Substitutions in a nanobody against a HEPN domain-containing protein

The target was a HEPN domain-containing protein from the bacterial candidate phyla, possibly one domain of a longer chain. The site lay on helices near the two ends of its sequence.

Target sequence: MNNIKRSELLFTAADECVNHAQSSFERNAWNMSIRRSQEAVELELSAILALIGIHYPKDHDQAPLAIRTLKAHDFDLGQDAEKIERISIDLSRKRGPALHQEEGYEKDDAQKALDDANFVISKIQKVRGELLQKINK

Starting nanobody (VHH): QVQLVESGGGLVQAGGSLRLSCAASGSISRFFKPGWYRQAPGKQRELVATIIGYADIEYADSVKGRFTISRDNAKNTVYLQMNSLKPEDTAVYYCRHDKFKLLTILDYWGQGTQVTVSS

Modelled complex:
């Protein structure tokens, strides 16, 4: 499977995860909403890396790698980059079973996770559109 | 296949309100730049409102402050709340979505819904 097709599959999976995060939130399934939000962010960052990283293998450290890679390709996210990195770290910590599976999260935690996931997805989708426009010149 | 189903159009008196809905069926992918366009008789189709990403919303100057675009990603639906309607808002309103596919962006249009504002 080439990197372009892989990136499309990853973007689609991210969309599925954020839709599931939203529906879990609507059912008051706060922990599940947070888990799906984290998965959506991880998949979105993996997707843009796959689209850009035709020349590089995937890395486990997704947000810092994605930000550096985007910057190297003239997509500087500025302050959005710092927010995306904080979101990725925050969500990863909330997903970990050893740290957070012993206590339930509340509605406000799930709302923040969902908002944060939508923020990351929206910013990466904008970069995706700009990248495709640049490629098709 | 993606189908766009518009609803909410109709006849309304000047000063009234309508809410248009556009539901996308057969797709689980989030749309990149959903929006509303309109075409009055004898005129070119024009942008009314669009959402670019999560926070970037654009309105035509003629509708700013009166119209509000919003989206419900879970329902794959885009809304246009039209307040303080004027006769010049009379037009066929078209929903537009686009979707990434490989290295391209595909455009999808609804069939249109008539909005008629009587004076």
């Amino acid at each position: 499977m080439n990197n372009i097709k892989r990136s499309e599959l990853l973007f689609t999976a991210a969309d599925e995860c954020v839709n599931h995060a939203q529906s879990s939130f609507e059912r008051n399934a706060w922990n599940m909403s947070i888990r799906r939000s984290q998965e959506a962010v991880e998949l979105e960052l993996s997707a843009i890396l796959a689209l850009i990283g035709i020349h590089y293998p995937k890395d486990h450290d997704q947000a810092p790698l994605a930000i550096r890679t985007l910057k190297a390709h003239d997509f500087d996210l500025g302050q959005d980059a710092e927010k995306i990195e904080r979101i990725s770290i925050d969500l990863s910590r909330k997903r970990g079973p050893a740290l957070h599976q012993e206590e339930g999260y509340e509605k406000d935690d799930a709302q923040k996770a969902l908002d944060d996931a939508n923020f990351v997805i929206s910013k990466i989708q904008k970069v995706r559109g700009e990248l495709l426009q640049k490629i098709n010149k | 296949q993606v189908q766009l189903v518009e609803s909410g159009g109709g006849l309304v008196q000047a000063g009234g309100s309508l809410r248009l809905s556009c539901a996308a069926s057969g797709s689980i992918s989030r749309f990149f730049k959903p929006g509303w366009y309109r075409q009055a008789p004898g005129k070119q189709r024009e942008l009314v409102a669009t959402i670019i990403g999560y926070a970037d919303i654009e309105y035509a100057d003629s509708v700013k402050g009166r119209f509000t675009i919003s989206r419900d990603n879970a329902k794959n639906t885009v809304y246009l709340q039209m307040n303080s309607l004027k006769p010049e808002d009379t037009a066929v309103y078209y929903c537009r979505h686009d979707k990434f596919k490989l290295l391209t962006i595909l455009d999808y249009w609804g069939q249109g819904t008539q909005v008629t504002v009587s004076s």

All structures and outcomes here were predicted by computer, and none was measured in an experiment. Residues are numbered sequentially along each chain, without an antibody scheme, and every substitution was in the binder.

The first design was R30Y/F32M, in CDR1. R30 had rested against target D15, and F32 against target Q125, K126 and G129. The pair ranked far worse than the start. No reliable pose emerged, and neither substitution could be blamed alone.

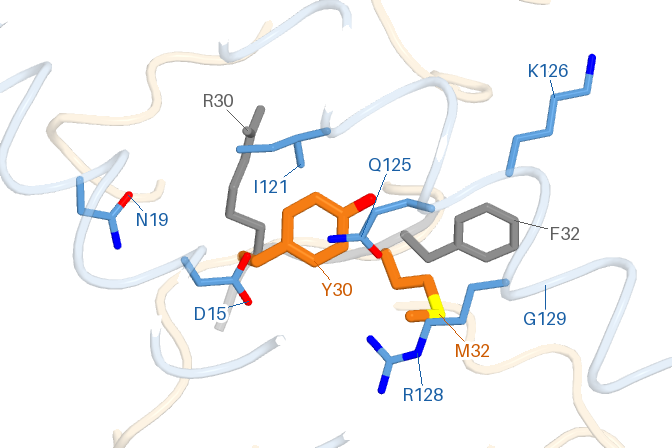
R30Y/F32M overlaid on the earlier pose near target D15, Q125, K126 and G129, with old side chains gray, new ones orange and target residues blue. The close-ups each come from a single predicted structure, whose polar contacts are dashed; the text counts only contacts that most of the models share.

G53P/I105P changed a CDR2 glycine that grazed target S122 and a CDR3 isoleucine that lay against target L132. The predicted loss was large, and the binder's placement became uncertain. Proline restricts the backbone and may have distorted either loop.

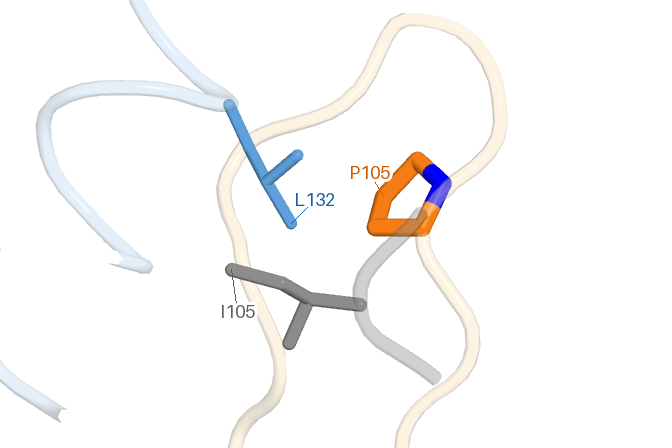
I105P overlaid on the earlier pose beside target L132.

Next came Y54D/L103D. In CDR2, Y54 had contacted target N118 and made a backbone hydrogen bond to S122. In CDR3, L103 had contacted target I4 and I135 and made a backbone hydrogen bond to N136. The design came out far behind in the prediction, without a dependable pose. Short, charged aspartates were probably poor replacements for one or both packing side chains.

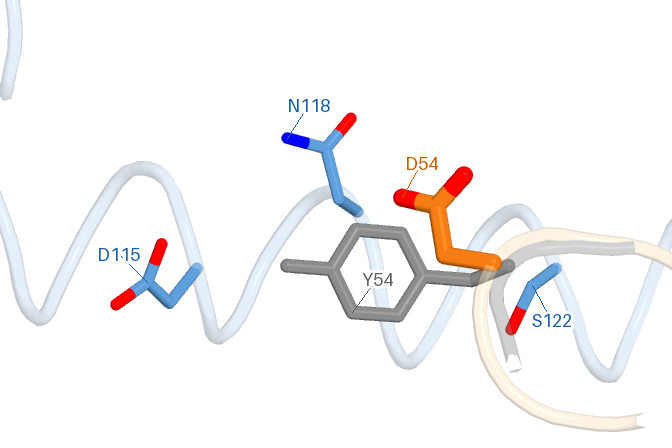
Y54D with target D115, N118 and S122.

R30N replaced the arginine lying against target D15. It ranked better and became the best design so far. N30 hydrogen-bonded to target T12 and R128 and made a backbone hydrogen bond to D15. A compact, neutral amide likely suited this polar spot better than a long, positive side chain near target R128.

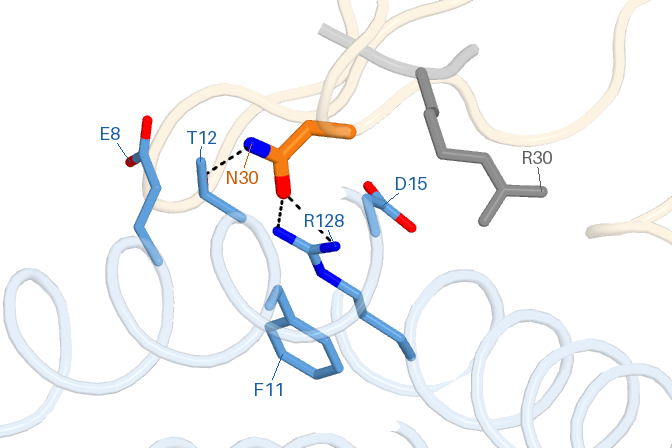
R30N near target T12, D15 and R128, with the old binder overlaid on the new pose.

S29T/F31I was added in CDR1, where S29 had contacted target T12 and F31 had only brushed target Q125. The result was a predicted gain, and both were carried forward. T29 reached target D15 as well as T12, I31 stayed marginal, and binder F100 picked up target Q125. Threonine's extra methyl group may have improved packing, though its effect was not isolated.

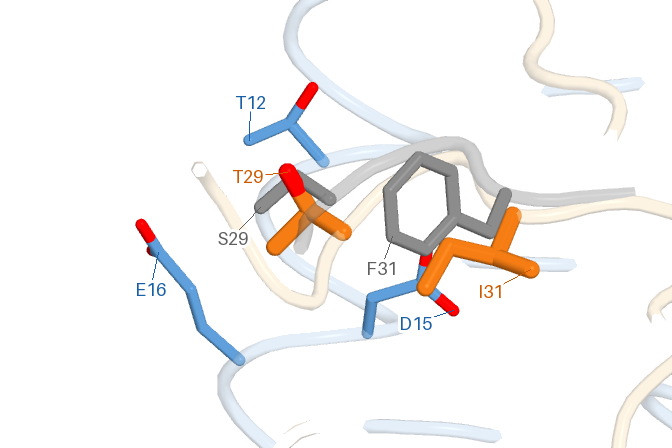
S29T/F31I with target T12, D15 and E16.

F32W/F100Q altered F32, by then resting on target G129, and F100 of CDR3, which lay across target Q125, R128, G129 and L132. It ranked far below the best design so far and could not be placed with confidence. Tryptophan may have been too bulky, glutamine too polar, or both.

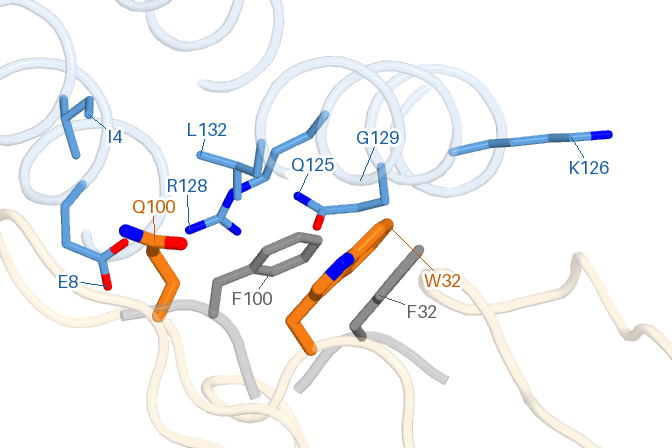
F32W/F100Q with target Q125, K126, R128, G129 and L132.

F100N changed only the ring covering that stretch from target Q125 to L132. This was expected to reduce affinity sharply, and it gave no trustworthy pose. A small amide probably could not replace the ring's broad nonpolar face against the helix.

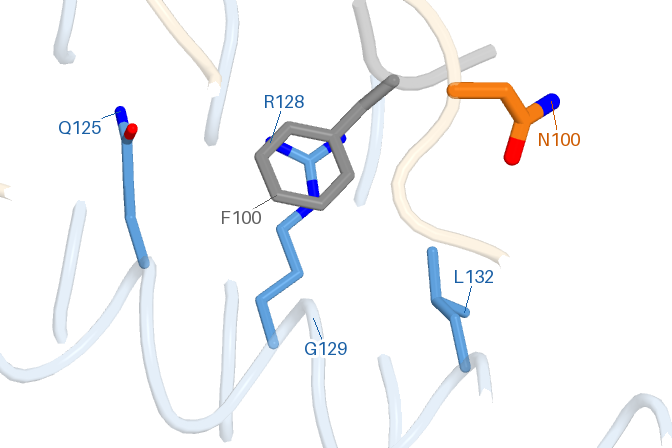
F100N overlaid on the earlier pose near target Q125, R128, G129 and L132.

L103K replaced a leucine that sat against target I4, L132 and I135, with a backbone hydrogen bond to N136. A large predicted loss followed. K103 kept target I4 and the hydrogen bond but lost L132 and I135. Binder I28 also parted from target N19, and binder I105 from target L132. A charged side chain seemed ill suited to this hydrophobic patch.

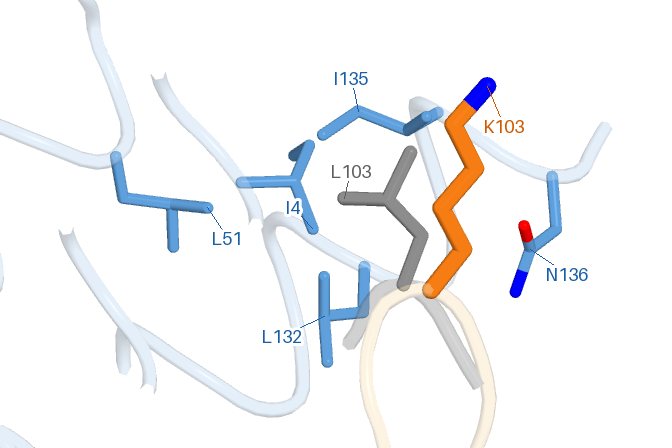
L103K with target I4, L51, L132, I135 and N136.

In F32Y/K33R, the old phenylalanine had lain on target G129, while its CDR1 neighbor K33 had no consistent partner. The pair came out ahead in the prediction and became the best design so far. Y32 covered target K126 and G129, R33 grazed target Q133, and binder Y54 gained a hydrogen bond to target N19. Tyrosine may have preserved flat packing over the glycine while offering a polar tip to its surroundings, but either substitution could have contributed.

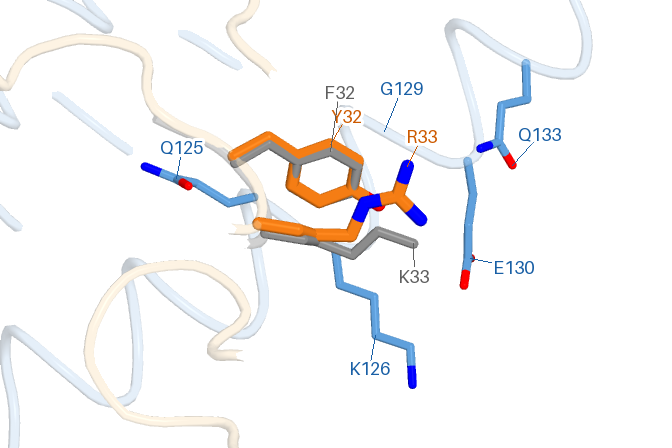
F32Y/K33R with target K126, G129, E130 and Q133.

F100S put serine in place of the ring spanning target Q125, R128, G129 and L132. It ranked far worse, leaving the pose unresolved. As with asparagine, the likely cause was lost hydrophobic surface.

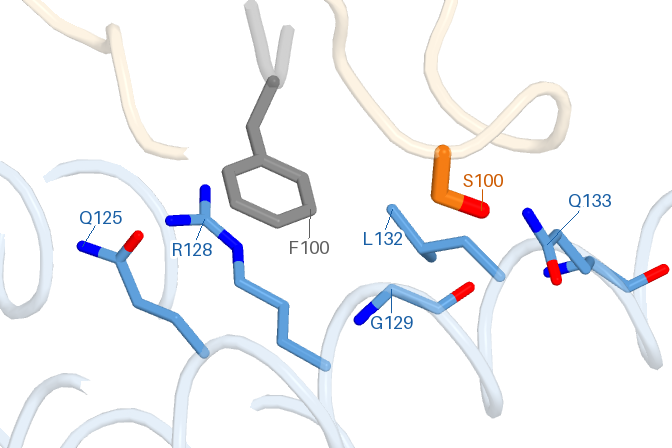
F100S overlaid on the earlier pose near target Q125, R128, G129 and L132.

Y32P exchanged the tyrosine over target K126 and G129 for proline. The prediction put it far behind, with no convincing placement. Proline removed the aromatic face and may also have bent CDR1.

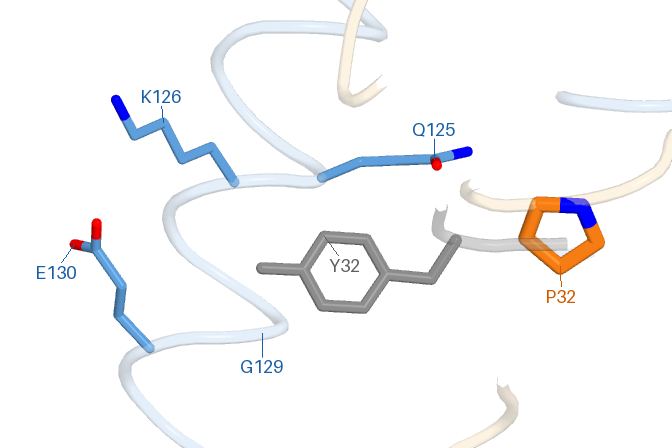
Y32P overlaid on the earlier pose near target Q125, K126, G129 and E130.

N30F/K101R changed the asparagine hydrogen-bonded to target T12, D15 and R128, and a CDR3 lysine that skimmed target E8. Predicted affinity fell steeply. F30 merely rested on target T12, and R101 remained peripheral. Binder Y32 gained target Q125, but binder T29 lost target T12 and D15, and binder I28 lost target N19. The missing hydrogen bonds at position 30 seemed the likelier cause, though neither substitution was tested alone.

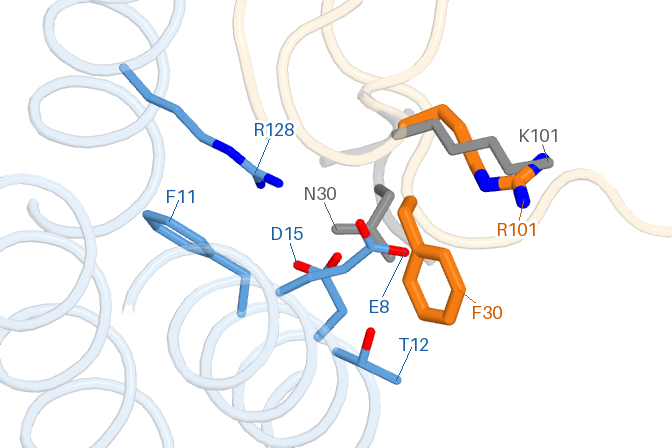
N30F/K101R with target E8, T12, D15 and R128.

Y32K/F100S replaced the tyrosine on target K126 and G129 and the phenylalanine on target Q125, R128, G129 and L132. This design ranked far worse and had no reliable pose. F100S alone had already caused a large predicted loss, so little could be learned about the lysine.

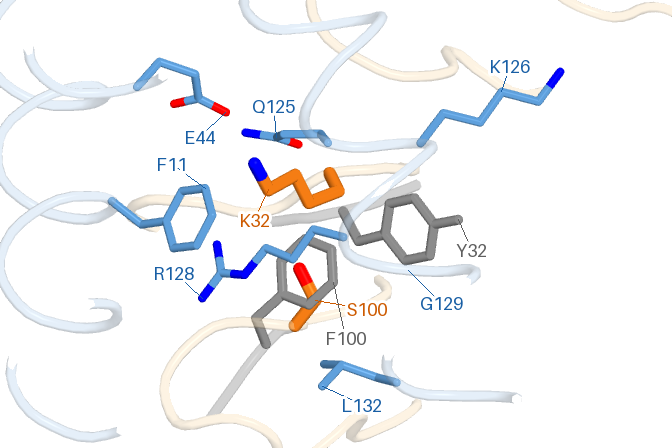
Y32K/F100S overlaid on the earlier pose near target Q125, K126, R128, G129 and L132.

I105S changed the isoleucine leaning on target L132. It was expected to reduce affinity greatly, and the binder's position became unclear. The modest-looking contact may have helped shield the hydrophobic patch from water, which serine would do poorly.

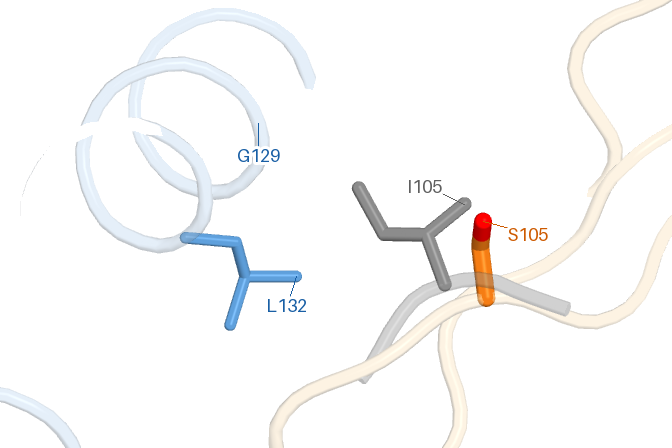
I105S with target G129 and L132.

Y32F/G53L altered the tyrosine on target K126 and G129 and the glycine lightly touching target S122 and Q125. It came out far behind in the prediction. F32 contacted target Q125, K126 and G129, and L53 reached target N118 and I121. Binder I52 gained packing against target S122, and binder D56 a salt bridge to target K126. However, binder I28 lost target N19, binder T29 lost target D15, and binder Y54 lost its hydrogen bond to that aspartate. Since earlier designs had accommodated F32, leucine's bulk may have shifted the loops, although the two effects were not separated.

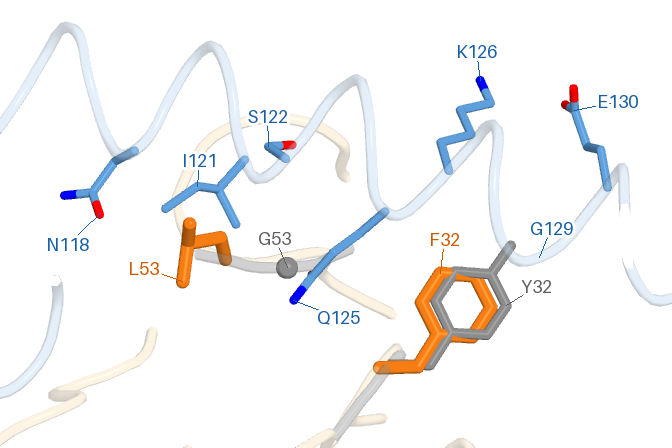
Y32F/G53L with target N118, I121, S122, Q125, K126 and G129.

The best design overall carried S29T/R30N/F31I/F32Y/K33R. It ranked far better than the start, and its interface was predicted with confidence.

Final sequence: QVQLVESGGGLVQAGGSLRLSCAASGSITNIYRPGWYRQAPGKQRELVATIIGYADIEYADSVKGRFTISRDNAKNTVYLQMNSLKPEDTAVYYCRHDKFKLLTILDYWGQGTQVTVSS

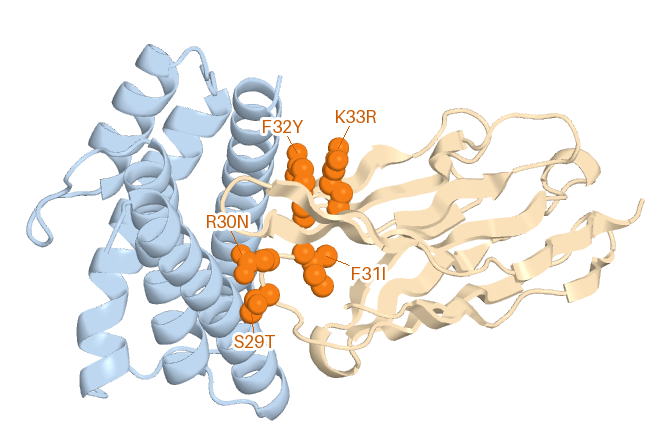
The whole final complex, with the target pale blue, the binder pale orange and side chains that differ from the start as orange spheres.

The predictions favored a binder that matched each part of the site. Around target I4 and L132, they favored hydrophobic CDR3 side chains: F100 lying along the helix, with L103 and I105, each supported by single substitutions. Binder L102, never varied, contacted target I4 and E8. At the polar patch of target T12, D15 and R128, they favored a small hydrogen-bonding residue, asparagine, at binder position 30, with T29 packed alongside.

Over target K126 and G129, the best-ranked designs kept a phenylalanine or tyrosine at binder position 32. In CDR2 they retained the small G53, with Y54 hydrogen-bonded to target D15, N19 and S122, and the untested binder D56 paired with target K123. The predictions disfavored polar or charged replacements at binder positions 100, 103 and 105, and proline at 32. On the weaker evidence of paired substitutions, they also argued against aromatics at 30, leucine or proline at 53, and aspartate at 54.